# Mutations in a minibinder against ribosomal protein bL25

The target is large ribosomal subunit protein bL25 from Syntrophomonadaceae.

Target sequence: MALAQTLNCKKRELKTKGHRNELKRNEWVPAVLYGKGQPSVPITLGQRELIRVFNQYGSRGLFSLNIEDEKEPVIALIREIQKKPVSGDVVHIDFLTVDMTEKLTSTVSVYILGDEEVIKKGAVLQSGAKEVEVSCLPADLPDYISCDVSNLNIGDKVTVADLEVPEGVELLTDPESQVAAILAPAKAEEEETEEGEEATEEDAAEENNEE

Starting binder sequence: SENERLIEEAARRFREAARRTNSVMRMKRVMKELLREYYPKLSKRAMLRLFIILNDLMMEFQRRVASQ

Predicted complex (target, then binder):
Amino acid sequence: MALAQTLNCKKRELKTKGHRNELKRNEWVPAVLYGKGQPSVPITLGQRELIRVFNQYGSRGLFSLNIEDEKEPVIALIREIQKKPVSGDVVHIDFLTVDMTEKLTSTVSVYILGDEEVIKKGAVLQSGAKEVEVSCLPADLPDYISCDVSNLNIGDKVTVADLEVPEGVELLTDPESQVAAILAPAKAEEEETEEGEEATEEDAAEENNEE
Amino acid sequence: SENERLIEEAARRFREAARRTNSVMRMKRVMKELLREYYPKLSKRAMLRLFIILNDLMMEFQRRVASQ
Repeated sequence: MALAQTLNCKKRELKTKGHRNELKRNEWVPAVLYGKGQPSVPITLGQRELIRVFNQYGSRGLFSLNIEDEKEPVIALIREIQKKPVSGDVVHIDFLTVDMTEKLTSTVSVYILGDEEVIKKGAVLQSGAKEVEVSCLPADLPDYISCDVSNLNIGDKVTVADLEVPEGVELLTDPESQVAAILAPAKAEEEETEEGEEATEEDAAEENNEE
Repeated sequence: SENERLIEEAARRFREAARRTNSVMRMKRVMKELLREYYPKLSKRAMLRLFIILNDLMMEFQRRVASQ
């Protein structure tokens, strides 16, 4: 199951439009924490801590928000991240509080296992979807879903429908989406033309490119 | 309170299991099983408190294992 990573937060006041720019200049990231039936809580996070946590654990899954002056942490997931287009710096985060009794929707990584065995067979592994969307209770949220391809042969493929998921987890991604496929090397497909003279058919496609 | 007693019991069982292994995967399974066992017995607020407590213990366990 996925663990909630800790982020230290402070409540902030909604003041002038210039206040948010001041937070960015002082290496703080503005955010909002909201929940069903509750007013939103404007908060701020340290930029360095946020970058460290996202690099080590990612921005998916659950977070434990330690809000200064609050007695207990809040469990939340990220609903939206706003980033600068070029630098990728985080500008604003929307957190949604988690209710342990309600299903949530989240994105979970898919890891391919056994790709070494595919390479040993001389085959090429084509990766498809690297993450899937799931619905589950918070306590059932997996860290990842693995896909073992070690016993697959050329011509085999794995779809989202073929993934093994833990009890209590529902896959929402299109079940026919490809996760992995085992392909023949392109060179092996071309060597069957031993007749020699058929190897000179090079120009059929190039004549359309004369222009 | 009954909620607090149950939370303390679950935390104790987690710590006892953690002394017997260095497997992160086993302890994540233990955590999930404890949450499943205790949630029907707890109020909604106590369910959240149990998750927070076991999450902290699990993170402490991971740090201990990583330091070996």

All structures, and all verdicts on whether binding rises, falls or holds, come from computation rather than measurement.

## 1. Positions 32 and 35

The binder's second helix receives two mutations, K to E at position 32 and L to I at position 35. Both original residues pack against target M1. Predicted binding is much weaker, so the starting binder remains the parent sequence. Both replacements still touch M1, and E32 adds a hydrogen bond to its backbone. Placing a negative charge near target D140 and E167 may be costly, although the two mutations cannot be separated.

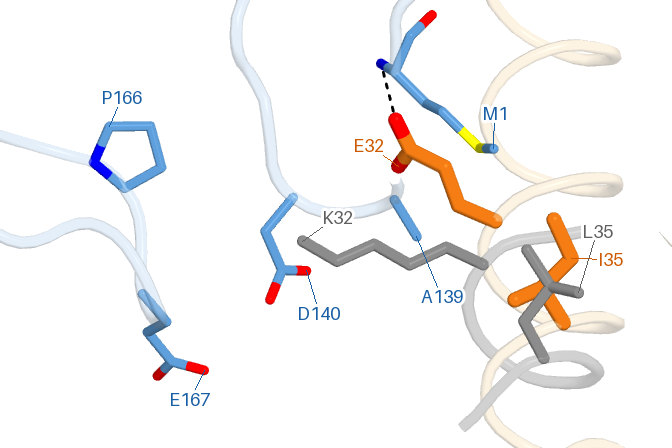
K to E at position 32 and L to I at position 35 near target M1, D140 and E167, with old side chains gray, new ones orange and target residues blue. Dashes in these pictures mark polar contacts in a single prediction; the discussion ignores those that don't recur across predictions.

## 2. Positions 36 and 59

This variant combines R to N at position 36 with M to I at position 59. Binder R36 forms a salt bridge with target E167, while M59 grazes target L3 through T6. Predicted binding is essentially unchanged, and the parent sequence stays. N36 has no stable partner and I59 only brushes L3 and A4, suggesting that the salt bridge is dispensable.

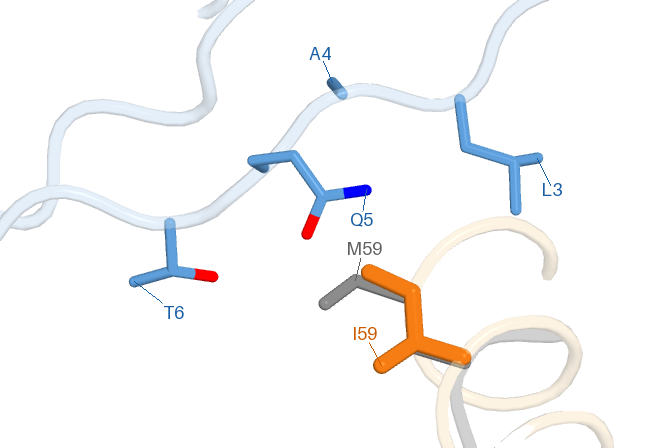
M to I at position 59, beside target L3, A4, Q5 and T6.

## 3. Positions 48 and 51

In the third helix, L to F at position 48 accompanies F to V at position 51. Both original residues rest on target I75 and M100, and F51 also meets A4. The pair is predicted to impair binding severely and is discarded. No reliable binding pose emerges, possibly because valine is too small to cover this hydrophobic patch.

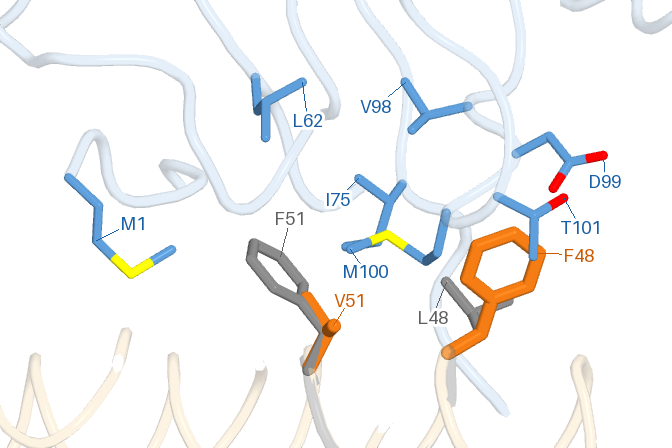
L to F at position 48 and F to V at position 51, overlaid on the parent pose near target I75 and M100.

## 4. Positions 31 and 51

The mutations are M to L at position 31 and F to A at position 51. Binder M31 lies against target M1 and L3, and F51 against A4, I75 and M100. Predicted binding is far weaker, and neither mutation is kept. The binder's placement becomes uncertain. Removing the ring could leave a cavity, though L31 may also contribute.

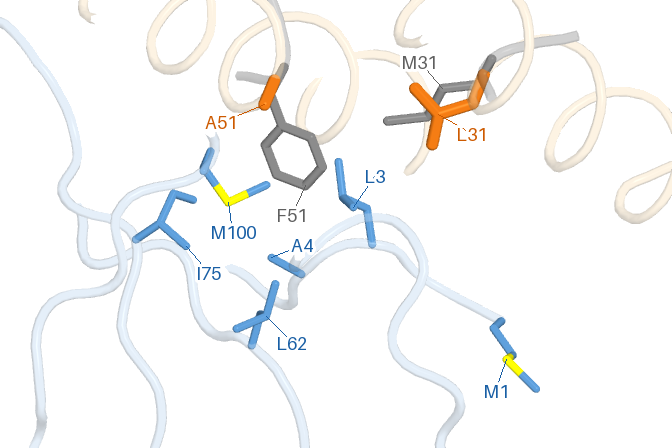
M to L at position 31 and F to A at position 51, with target M1, L3, I75 and M100.

## 5. Position 51

F to M at position 51 alone replaces the ring that contacts target A4, I75 and M100. This is predicted to impair binding greatly, so F51 stays. The variant has no dependable pose. Hydrophobicity alone appears insufficient here, as flexible methionine lacks the ring's broad, rigid face.

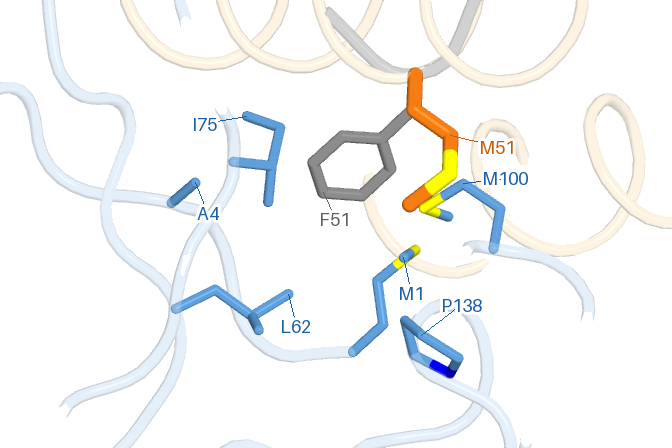
F to M at position 51, superimposed on the parent pose near target A4, I75 and M100.

## 6. Positions 32 and 51

K to S at position 32 alters a contact with target M1, and F to Q at position 51 alters the packing on A4, I75 and M100. Predicted binding is again much weaker, and the variant is dropped. The complex cannot be modelled with confidence. A polar amide probably suits this patch poorly, and losing the ring may be explanation enough.

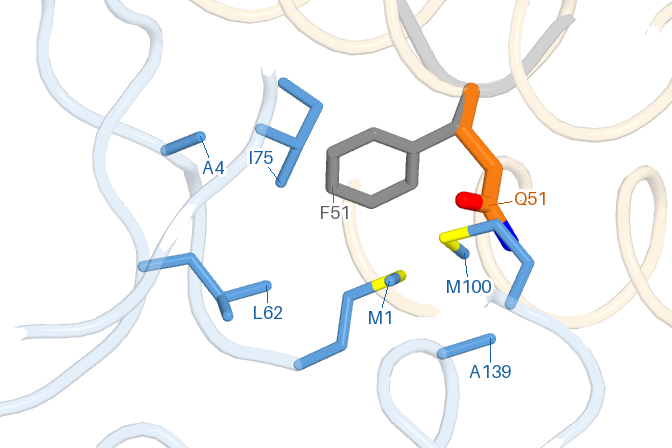
F to Q at position 51, overlaid on the parent pose beside target A4, I75 and M100.

## 7. Positions 55 and 58

Here N to T at position 55 joins M to E at position 58. Binder N55 packs on target A4 and hydrogen-bonds to its backbone, while M58 touches L3. Together they are predicted to impair binding sharply and are set aside. No convincing pose is found. Threonine may be too short for the hydrogen bond, and glutamate may be a poor neighbor for leucine.

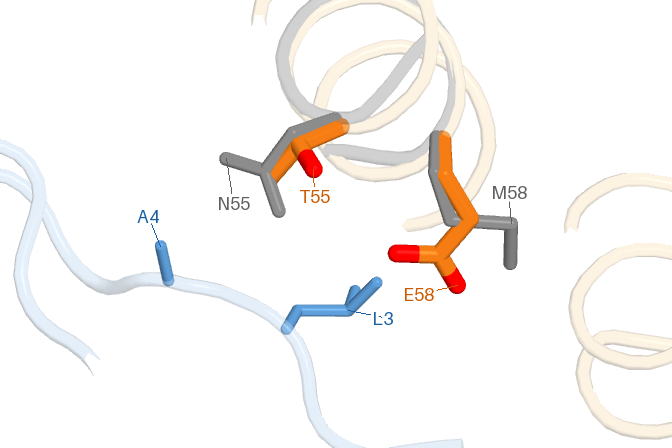
N to T at position 55 and M to E at position 58, placed on the parent pose with target L3 and A4.

## 8. Position 47

The mutation M to Y at position 47 affects a residue lying against target M100 and T101. It has little effect on predicted binding and is not adopted. Y47 keeps only the M100 contact, while binder Y39 switches from M100 to T101. The neighbors seem to trade contacts without net benefit.

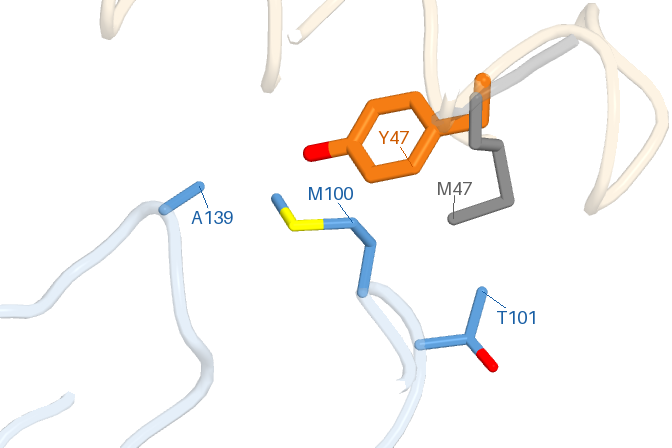
M to Y at position 47, next to target M100 and T101.

## 9. Positions 32 and 45

This variant carries K to F at position 32 and R to M at position 45. Binder K32 packs against target M1, and R45 makes a salt bridge with E72. Predicted binding is far weaker, leaving the parent sequence in place. F32 still meets M1, which binder F51 now also reaches, but M45 has no lasting contact. Losing either positive charge near acidic target residues could be responsible.

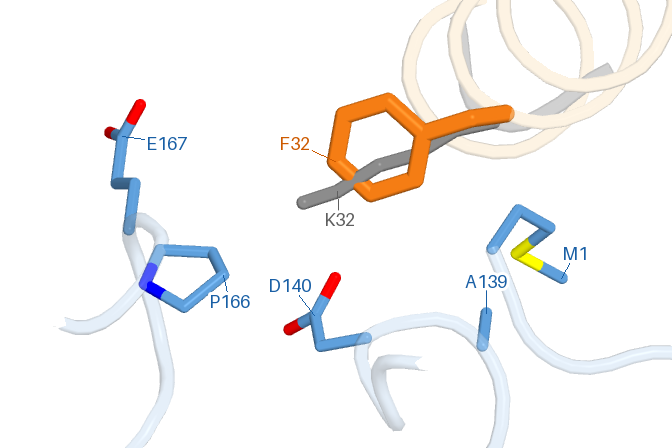
K to F at position 32, near target M1, D140 and E167.

## 10. Position 55

N to I at position 55 replaces the residue that packs on target A4 and hydrogen-bonds to its backbone. This single mutation is predicted to impair binding severely and is rejected. The pose is no longer well defined. Isoleucine cannot form a side-chain hydrogen bond, so asparagine's amide probably helps anchor the target's N-terminal segment.

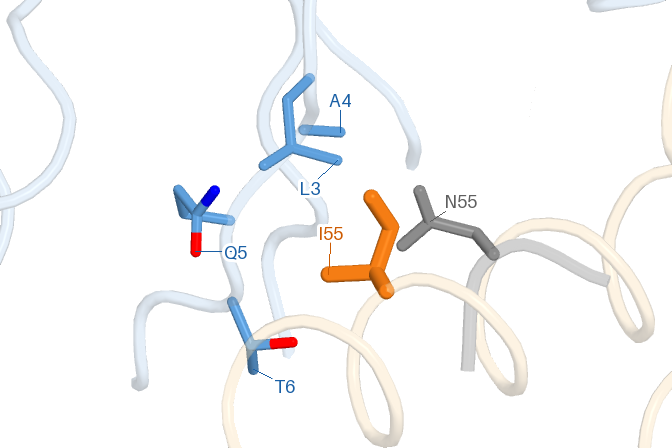
N to I at position 55, laid over target L3, A4, Q5 and T6 in close-up.

## 11. Positions 35 and 51

L to F at position 35, a contact with target M1, is paired with F to Y at position 51, a contact with A4, I75 and M100. Predicted binding is weaker, and the pair is not retained. F35 stays on M1. Y51 keeps the earlier contacts, reaches M1 and hydrogen-bonds to the backbone of A2 and A4, but binder K28 loses its packing on L3. An aromatic ring seems to preserve the pose, while added bulk at either position may displace the target's N-terminus.

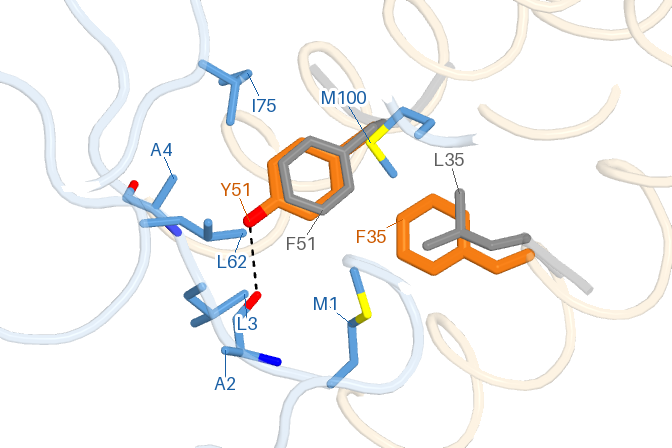
L to F at position 35 and F to Y at position 51, with target M1 through A4, I75 and M100.

## 12. Positions 36 and 48

The mutations are R to H at position 36 and L to Y at position 48. Binder R36 pairs with target E167, and L48 packs on I75 and M100. The combination is predicted to improve binding and becomes the parent sequence. H36 hydrogen-bonds to target D140 instead. Y48 preserves the hydrophobic packing and adds a hydrogen bond to the I75 backbone. Either new bond could contribute.

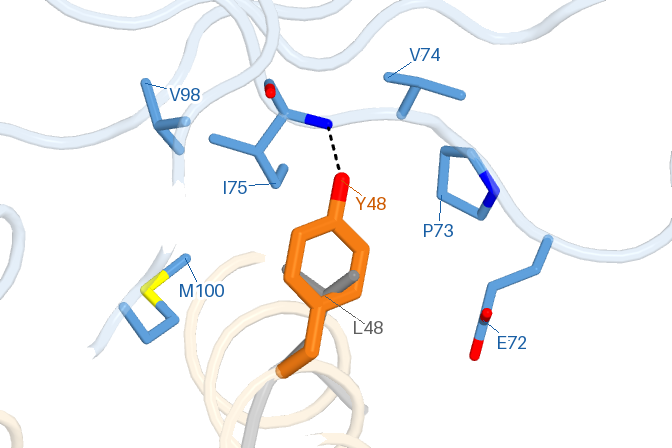
L to Y at position 48, among target E72, P73, I75 and M100.

## 13. Position 48

Y to F at position 48 removes the hydroxyl from a residue that bonds to the target I75 backbone and packs on I75 and M100. Predicted binding is weaker, so Y48 remains. F48 touches only I75. The hydroxyl therefore appears useful, perhaps also by holding the ring against M100.

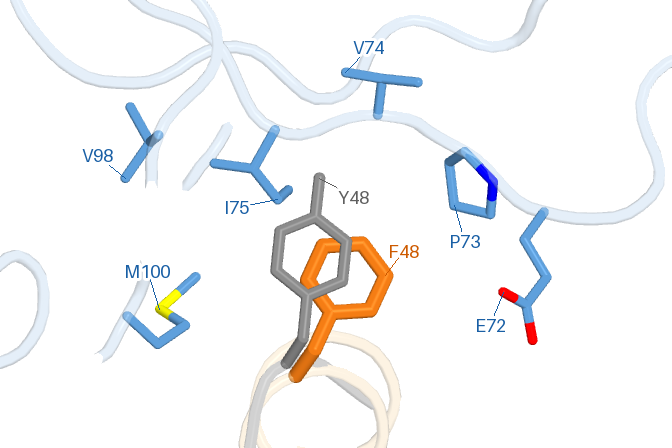
Y to F at position 48, near target I75 and M100.

## 14. Position 11

A to V at position 11 changes a first-helix residue with no stable target contact. Predicted binding stays about the same, and A11 is kept. V11 is also away from the target. Binder K44 loses its salt bridge with target D99, and binder M47 its packing on M100, apparently at little cost.

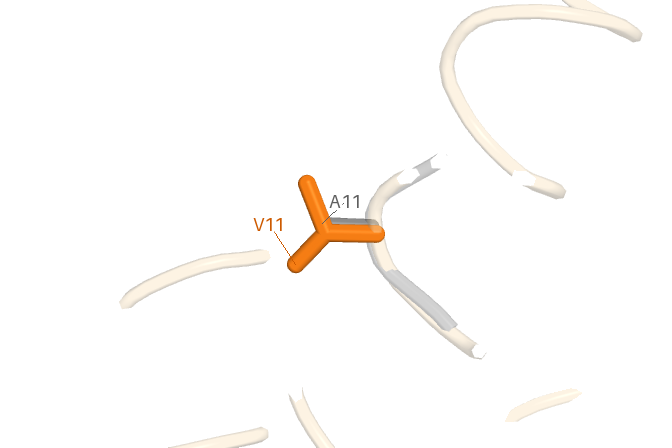
A to V at position 11, with no target residue close enough to show.

## 15. Position 58

M to A at position 58 shortens a side chain that rests on target L3. This is predicted to improve binding and enters the parent sequence. A58 still touches L3, while binder F51 gains contact with M1 and binder M31 loses contact with L3. The smaller residue may let the target's N-terminus settle more favorably.

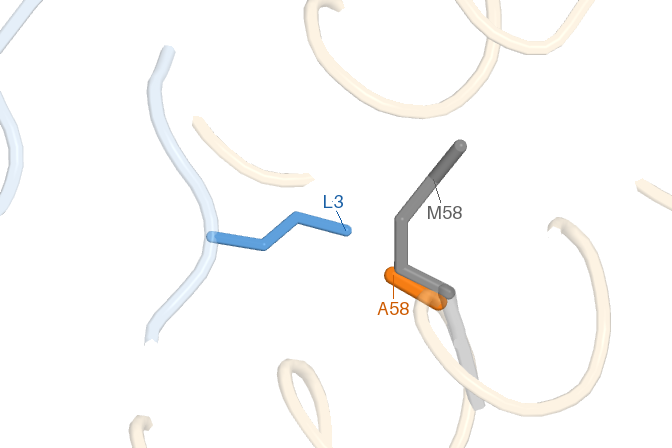
M to A at position 58, beside target L3.

## 16. Positions 25 and 59

M to F at position 25 comes with M to L at position 59. Binder M25 only skims target Y144, and M59 now packs on L3 and Q5. Predicted binding is stronger, and both mutations are carried forward. The replacements make the same contacts, while the salt bridge between binder K44 and target D99 is lost. These contacts do not explain the gain.

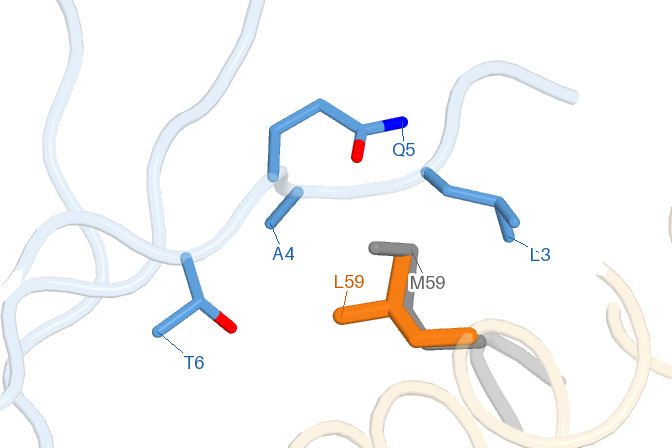
M to L at position 59, with target L3, A4, Q5 and T6.

## 17. Positions 51 and 55

This variant combines F to M at position 51 with N to D at position 55. Binder F51 contacts target M1, I75 and M100, and N55 bonds to the A4 backbone. The pair is predicted to impair binding greatly and is discarded. No trustworthy pose results, as with methionine alone in variant 5. Aspartate, which lacks asparagine's hydrogen-bond donor, may add to the loss.

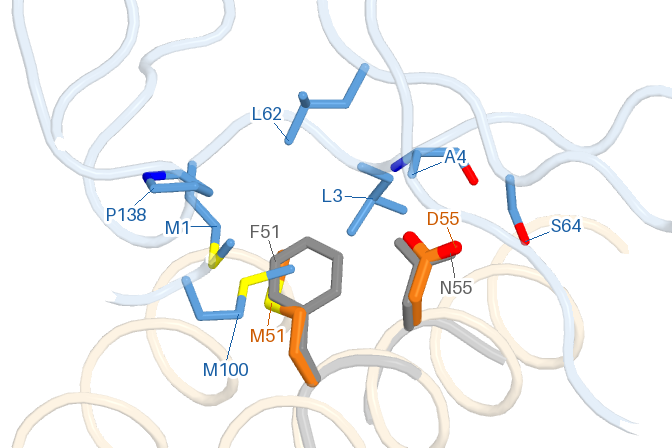
F to M at position 51 and N to D at position 55, overlaid on the parent pose near target M1, A4 and M100.

## The final design and the target's preferences

Variant 16 is the best overall, with a confidently modelled interface and much stronger predicted binding than the starting binder. It carries F25, H36, Y48, A58 and L59.

Final binder sequence: SENERLIEEAARRFREAARRTNSVFRMKRVMKELLHEYYPKLSKRAMYRLFIILNDLALEFQRRVASQ

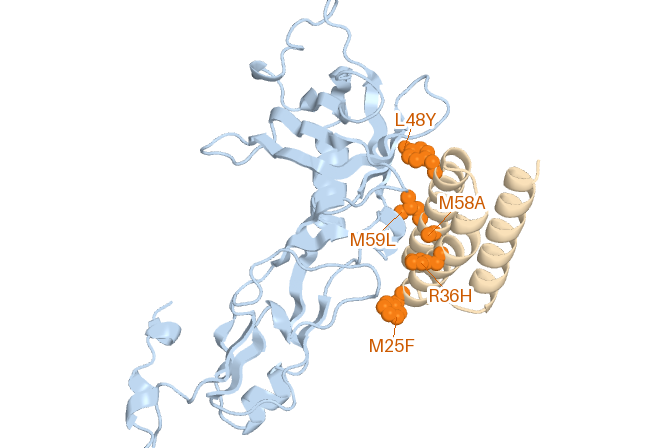
The final complex, with the target pale blue, the binder pale orange and side chains that differ from the start shown as orange spheres.

The predictions favor a binder that holds both the target's N-terminal segment and its hydrophobic patch at I75 and M100. Three binder positions stand out: phenylalanine at 51 against M1, I75 and M100; tyrosine at 48, whose hydroxyl reaches the I75 backbone; and asparagine at 55, bonded to the A4 backbone.

Beside target L3, the predictions favor a small alanine at binder position 58. Binder H36, F25 and L59 accompany predicted gains but lack individual evidence. Binder M31, K32 and L35 cover target M1, and R45 pairs with target E72. These four are best retained, although they too change only in combinations.

Above all, the predictions argue against a nonaromatic residue at binder position 51 or the loss of the amide at 55, since every such variant loses a reliable pose.